Scientist: The target is a DUF2059 domain-containing protein from Gammaproteobacteria.

Target sequence: MHSSVLPSRSYRLLTAIGISGLLLSGCATSTATPYKVLGGSHSAEIESAYKSALEDLDQSRALEEGRRRNVVEEVMDLKPEEAKRFWPVYTAYRGEMSALGERMARLVADYAARFGKLQDQDASAMTREYMDIDQQALDVKKKYLPKFDSVLNPKQVARFFQTDQKLDAGIKFGMAKGIPLIE

Starting minibinder: LEILREQALYAAITVLRVFMKFLRARIAEGDDDAREQLERIEKFYREFREHEEDYFDEYFGDF

A model of the two together, with the target as the first chain:
């Protein structure tokens, strides 16, 4: 006569339940203090490199934005009336996402300018900025979901965001490969 | 797949050039610590450019 296996303790479910109970108190908190450009005066050489770096990053983002649009147009294959209503929403959505891309470019340039010389407070400020950019990118997507719903059917909306996310994944991988870990 | 590879490559190259740009500026100002950092990044950049096809094929292979 063999007894059944006794259930063992599981911390996984209890931990998740405990955390979820606090969500109501945290939902209304505004975002963290805006990211400050890493401080101090810069030499003429560093200021020149900073401006040149931001130009290179801006050009890269502009080229990617154009490629993104072409891919979306091809993949979505919208009828003329659908396209007429879709593209204004797409342009507004990408305008807000592009503003976040500019913030990310400044963050990358600031990190590059101080690479190997960052103080703890700089590292903390940069981490907070990166997380805030990610949070706002998700907020923009959620803001535009009902707007895309108004001009596309649900499968088309899913297809659009899947395409947008695939393109984002490629860029994020390339940036992650190129950006060295903080030392 | 080809579009993702192209975007990843361009993003990586752009960021690496940004880091090299600042390290070269620091060296021009006499920051010798930046020299060793620049050598490491330049080596990675050259290897990345020479083996980019193998690198991305290994990671992004056929779906």
């Amino acid at each position: 006569m063999h007894s059944s296996v006794l259930p063992s303790r599981s911390y996984r479910l209890l931990t998740a339940i405990g955390i979820s109970g606090l969500l109501l108190s945290g939902c209304a908190t505004s975002t963290a203090t805006p990211y400050k450009v890493l401080g101090g005066s810069h030499s003429a050489e560093i200021e020149s490199a900073y401006k040149s770096a931001l130009e290179d990053l801006d050009q890269s983002r502009a080229l990617e934005e154009g490629r993104r649009r072409n891919v979306v147009e091809e993949v979505m294959d919208l009828k003329p009336e659908e396209a007429k209503r879709f593209w204004p929403v797409y342009t507004a959505y990408r305008g807000e996402m592009s503003a976040l891309g500019e913030r990310m470019a400044r963050l990358v340039a600031d990190y590059a300018a101080r690479f190997g010389k960052l103080q703890d407070q700089d590292a903390s400020a940069m981490t907070r900025e990166y997380m805030d950019i990610d949070q706002q990118a998700l907020d923009v997507k959620k803001k535009y979901l009902p707007k895309f719903d108004s001009v596309l059917n649900p499968k088309q909306v899913a297809r659009f965001f899947q395409t947008d996310q695939k393109l984002d994944a490629g860029i994020k991988f390339g940036m992650a490969k190129g950006i060295p870990l903080i030392e | 797949l080809e579009i993702l590879r192209e975007q990843a490559l361009y993003a990586a190259i752009t960021v690496l050039r940004v880091f090299m740009k600042f390290l070269r500026a620091r060296i021009a100002e006499g920051d010798d610590d930046a020299r060793e950092q620049l050598e490491r990044i330049e080596k990675f950049y050259r290897e990345f450019r020479e083996h980019e096809e193998d690198y991305f094929d290994e990671y992004f292979g056929d779906f």

Colleague: Every structure and effect discussed here is predicted, and nothing comes from measurement.

Scientist: The first round makes binder substitutions I3P, E6K and Q7S. In helix 1, I3 rests on target V71, E6 grazes target R67, and Q7 hydrogen-bonds to target E64. Do they improve recognition?

Colleague: Yes, predicted recognition improves, and this becomes the parent sequence. P3 and S7 keep those contacts, while K6 settles against target R67. Proline often suits a helix's first turn, but no substitution can be credited alone.

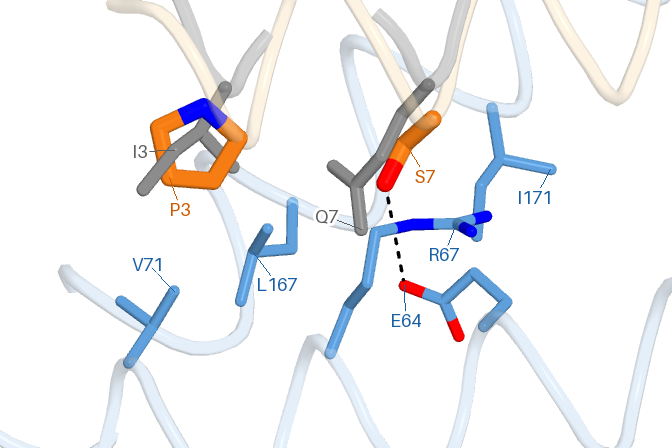
Q7S and I3P (old side chains gray, new orange) beside target E64, R67 and V71 (blue). Here and below, any dashes link polar atoms that lie close in one sampled model; some don't hold up in repeat predictions, and the text doesn't count them.

Scientist: Binder V18 touches target A53 and L57, and binder A25 touches target E45. Which direction does binding move with V18M and A25Y?

Colleague: Sharply downward, in the prediction. M18 additionally reaches target V108, A109 and A112, and Y25 moves to target I46. Binder K21 and F22 lose contacts, so the larger side chains may crowd their neighbours.

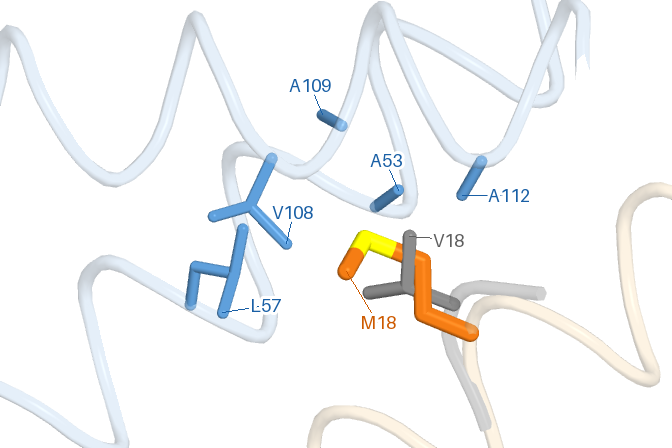
V18M with target A53, L57, V108, A109 and A112.

Scientist: Binder T14 lies against target L57 and hydrogen-bonds to target S60. Binder Q37, in helix 2, touches target F115. Verdict on T14V with Q37R?

Colleague: Beneficial, as modelled, and both join the parent sequence. V14 gives up the hydrogen bond but fits against target D56, L57 and S60. R37 adds contact with target G116 and a salt bridge to target E183. Either nonpolar packing or charge pairing could explain the gain.

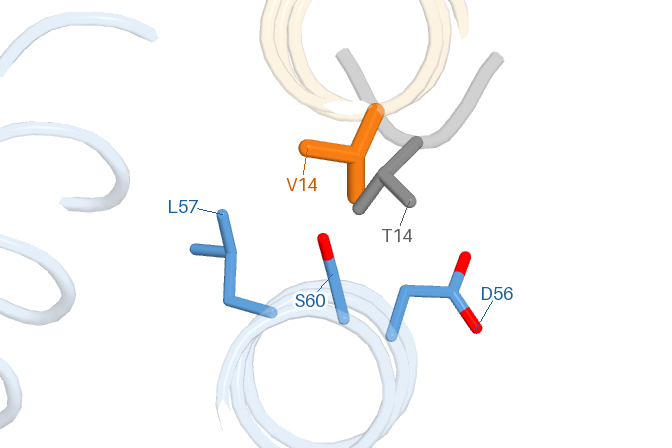
T14V with target D56, L57 and S60.

Scientist: Next come S7L, A11L, F44E and F63Y. S7 bonds to target E64, A11 meets target I171 and G174, F44 touches target K177, and F63 brushes target K166. How does affinity change?

Colleague: It is predicted to fall. L7 meets target E64 and I171 without the hydrogen bond, and L11 adds target M175. E44 hardly reaches target K177, and Y63 has no steady partner. The added hydrophobic contacts may not repay the losses.

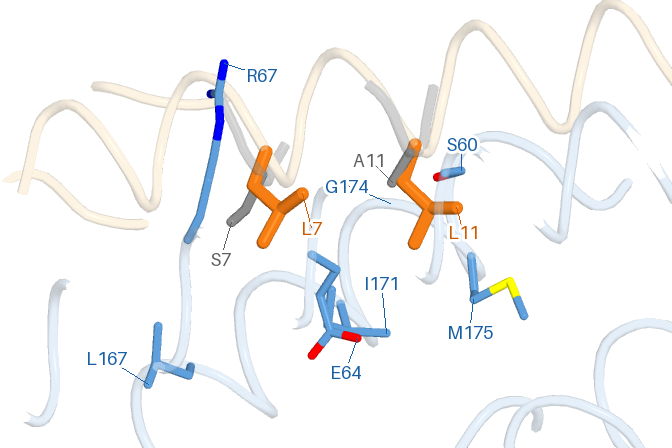
A11L and S7L with target E64, I171, G174 and M175.

Scientist: Binder R37 pairs with target E183 and touches target F115 and G116, while binder Y59 leans on target F173. Is R37K with Y59L a gain-of-affinity pair?

Colleague: No, computed affinity is about unchanged, so the parent sequence stays. K37 keeps the salt bridge but loses target G116, and L59 disengages. Binder F48 picks up target K177. Either positive side chain seems adequate at 37.

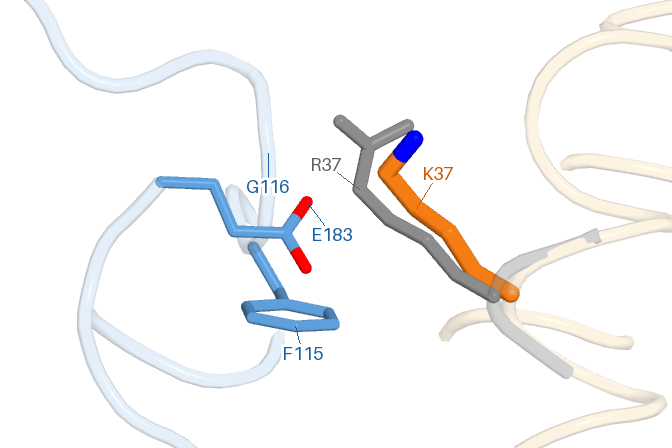
R37K with target F115, G116 and E183.

Scientist: Binder A11 and A12 both touch target G174, and binder F22 sits among target A49, Y50, A53, A109, A112 and A113. What do A11G, A12S and F22H do to binding?

Colleague: They greatly weaken predicted binding. S12 bonds to the backbone of target G174, but G11 makes little contact and H22 loses target A53 and A109. Glycine may loosen the helix, and polar histidine probably suits this nonpolar pocket poorly.

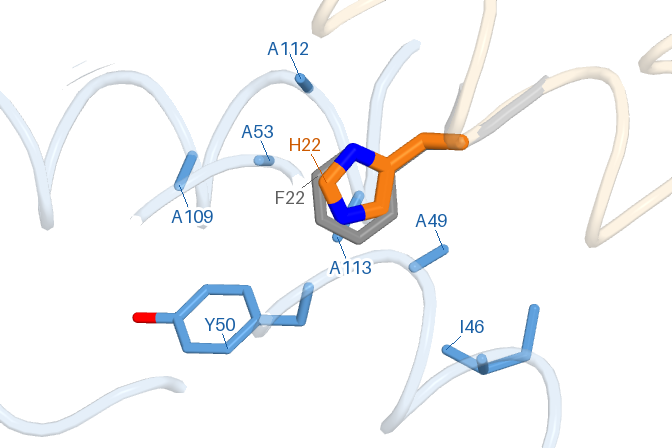
F22H with target A49, Y50, A53, A109, A112 and A113.

Scientist: Binder A11 meets target I171 and G174. Binder R26 bonds to target F115's backbone near the positive target K117, and binder F56 touches target F173. Do A11V, R26M and F56D improve recognition?

Colleague: No, modelled recognition is essentially unaffected, and none is kept. V11 adds target E64 and M175, and D56 disengages. M26 touches target A113 and K117, shedding both the hydrogen bond and the charge repulsion. Gains and losses may cancel.

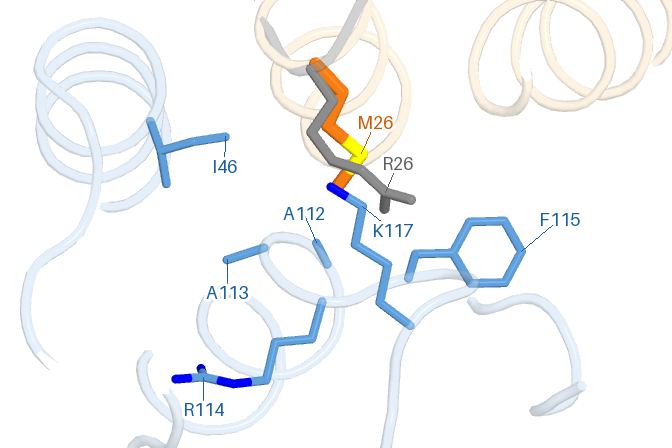
R26M with target A113, F115 and K117.

Scientist: This round has Y10Q, R17K, F22L and Y59F. Y10 touches target R67, R17 has no steady partner, F22 fills the alanine-rich pocket, and Y59 touches target F173. Which way does binding move?

Colleague: Upward, by prediction, and all four enter the parent sequence. Q10 hydrogen-bonds to target S60, including its backbone, and to target R67. L22 holds target A49, Y50, A112 and A113, F59 keeps its partner, and K17 stays free. Binder R26 also gains a bond to target A113's backbone. The new hydrogen bonds plausibly help, though no substitution is isolated.

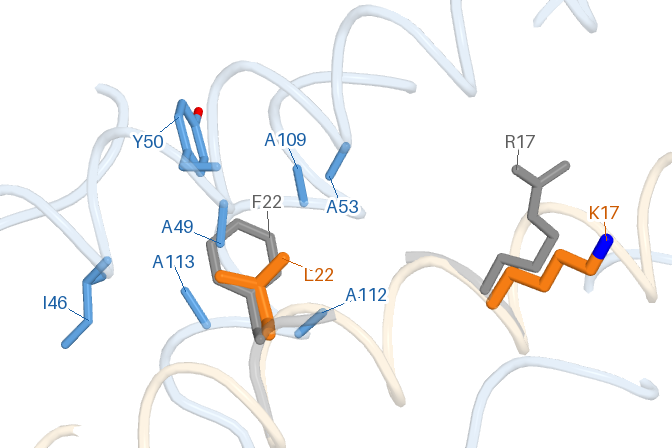
F22L and R17K, shown with target A49, Y50, A112 and A113.

Scientist: Binder L22 now occupies that pocket, while binder K43 makes no lasting target contact. Verdict on L22H with K43M?

Colleague: Detrimental, as computed. H22 has the same neighbours and M43 stays unengaged, but binder K21, A25 and R26 lose contacts. Burying a polar ring is the likelier cause, consistent with the earlier round containing H22.

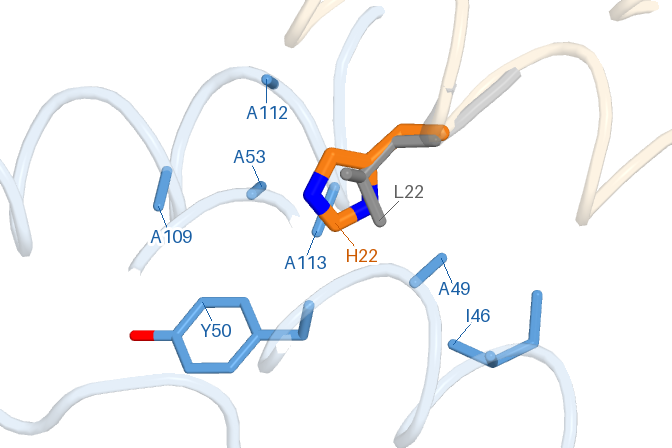
L22H with target A49, Y50, A112 and A113.

Scientist: Now K6Q, V18S, K21M and A25W. K6 touches target R67, V18 target A53 and L57, and A25 target I46. K21 bonds to target S52 and pairs with target D56. How does affinity respond?

Colleague: It is expected to drop steeply. Q6 keeps its partner, but S18 makes only glancing contact, M21 loses both polar interactions, and W25 shifts to target E45 and A49. Poorer packing, the missing salt bridge and bulk at 25 could all contribute.

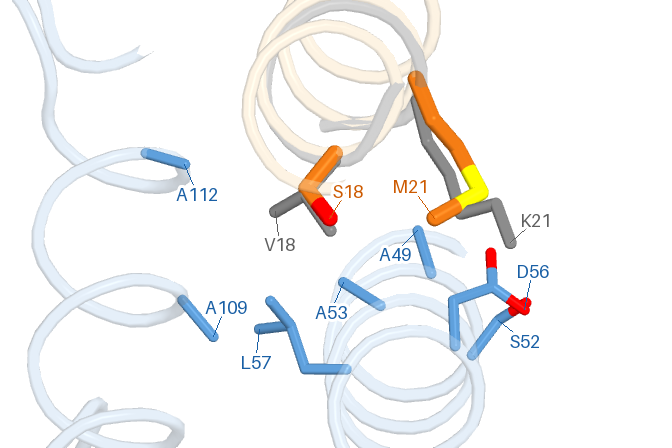
K21M and V18S with target S52, A53, D56 and L57.

Scientist: Binder A12 touches target G174, binder F19 nestles among target Y111, A112, F115, I179 and P180, and binder R26 bonds to the target backbone at A113 and F115. Do A12V, F19N and R26Y gain affinity?

Colleague: No, they reduce predicted affinity. V12 keeps its contact, N19 only skims the pocket, and Y26 keeps the bond to target A113 but not F115. Emptying a hydrophobic pocket is a plausible cost.

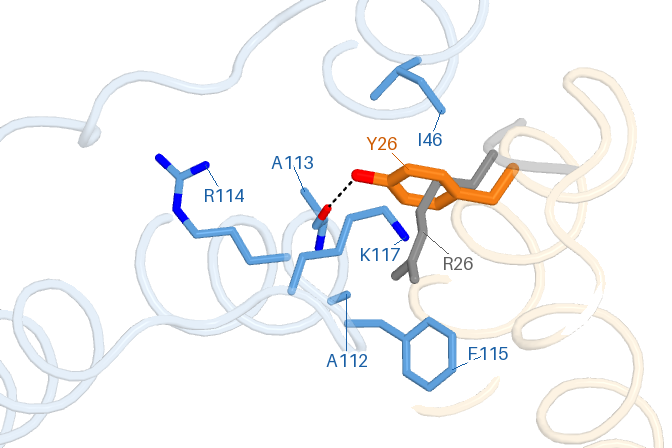
R26Y with target I46, A113, F115 and K117.

Scientist: Binder A8 rests on target G170, and binder F59 on target F173. What do A8V and F59Y do to binding?

Colleague: Nothing notable; modelled binding holds steady, and the parent sequence stands. V8 adds target F173, which Y59 also touches. There seems to be room for valine at 8 and either ring at 59.

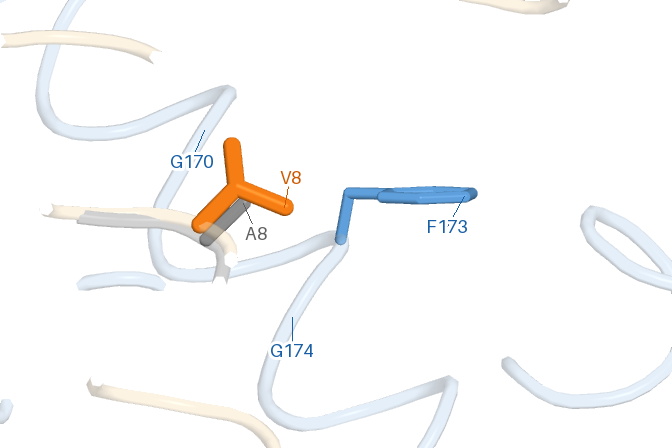
A8V with target G170, F173 and G174.

Scientist: Consider F19V, E29M, R40E and F56L. F19 fills its pocket, E29 bonds to target S43, R40 pairs with target E183, and F56 touches target F173. Is recognition improved?

Colleague: No, predicted recognition is far worse, and the binder shifts position. V19 touches just target A112 and G178, M29 lies on target E45 and I46, and E40 and L56 disengage. Binder S7 also loses its hydrogen bond. An underfilled pocket and a reversed charge near target E183 are likely contributors.

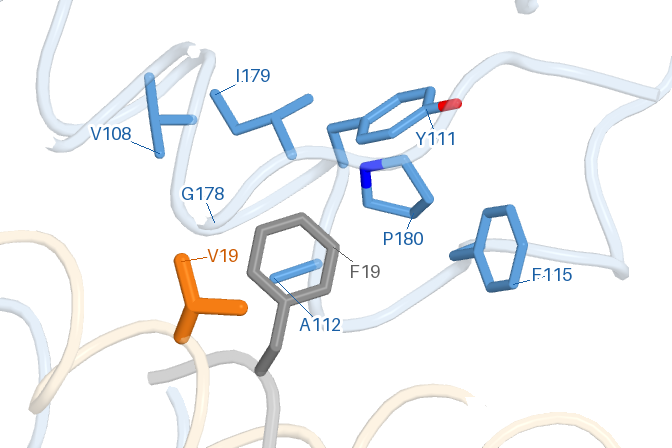
F19V with target Y111, A112, F115, G178, I179 and P180.

Scientist: Take S7Q, V14W, D31E and F56Y. S7 bonds to target E64, V14 meets target D56, L57 and S60, loop residue D31 pairs with target K117, and F56 touches target F173. Where does binding go?

Colleague: Downward, as modelled. E31 keeps the salt bridge, but Q7 loses the hydrogen bond and Y56 disengages. W14 reaches target A105 and V108 and bonds to target A53's backbone, while binder Q10 loses its hydrogen bonds. The large ring may disturb that neighbouring network.

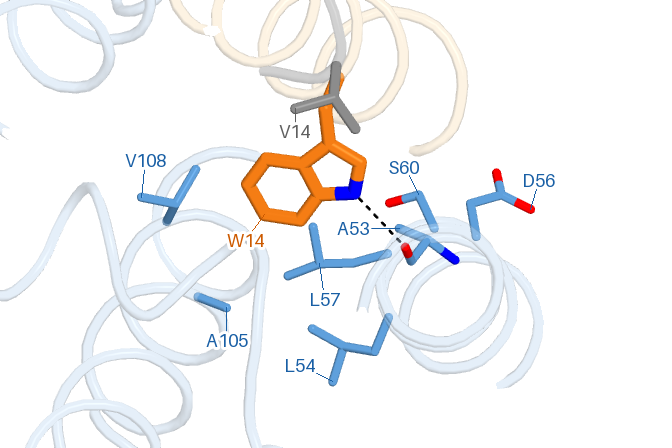
V14W with target A53, L57, S60, A105 and V108.

Scientist: And the verdict on P3Q, L4W, S7K and A28N? P3 touches target R67 and V71, L4 touches target K166, S7 bonds to target E64, and A28 grazes target E45.

Colleague: Detrimental, by prediction. N28 bonds to target E45 and W4 meets target V71 and L167, but Q3 disengages and K7 trades its hydrogen bond for contact with target R67. Binder Q10 loses its bonds to target S60, suggesting that this end of the helix sits less well.

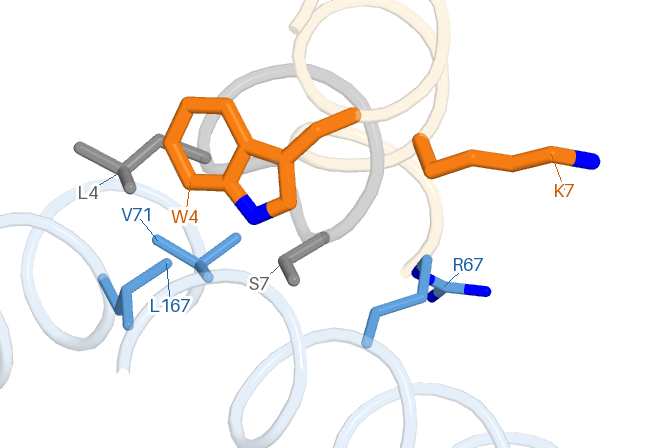
L4W and S7K with target R67, V71 and L167, the old binder overlaid on the new pose.

Scientist: Which design is best overall?

Colleague: The one carrying I3P, E6K, Q7S, Y10Q, T14V, R17K, F22L, Q37R and Y59F. It is predicted to bind far better than the start, with a confidently modelled interface.

Final sequence: LEPLRKSALQAAIVVLKVFMKLLRARIAEGDDDARERLERIEKFYREFREHEEDYFDEFFGDF

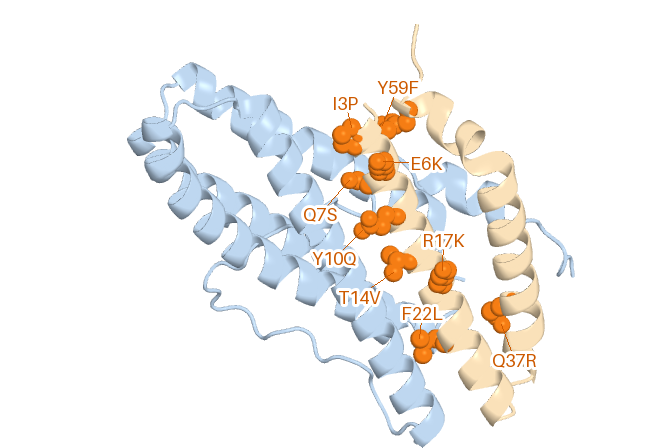
The final complex, with the target pale blue, the binder pale orange and side chains that differ from the start as orange spheres.

Scientist: What does this target want from a binder?

Colleague: The predictions favor a long helix with a nonpolar face, though the substitutions come in groups, so lessons about single positions are inferences. Binder A8, A11 and A12 lie along the target stretch from G170 to G174, with valine tolerated at 8 and 11. Compact valines suit binder positions 14, 15 and 18. Binder F19 fills the pocket around target Y111, F115 and I179, and binder L22 suits the alanine-rich one. Aromatic residues at binder 56, 59 and 60 cover target F173, although 56 and 59 appear more dispensable.

Around that core, the predictions favor matched polar partners: binder S7 with target E64, Q10 with target S60 and R67, K21 with target D56, D31 with target K117, and positive side chains at 37 and 40 with target E183. They disfavor designs with polar residues at binder 18, 19 or 22, a small side chain at 19, glycine at 11, large rings at 14 or 25, or a negative charge at 40. Extra contacts appear to be a poor trade when they displace the packing and hydrogen bonds nearby.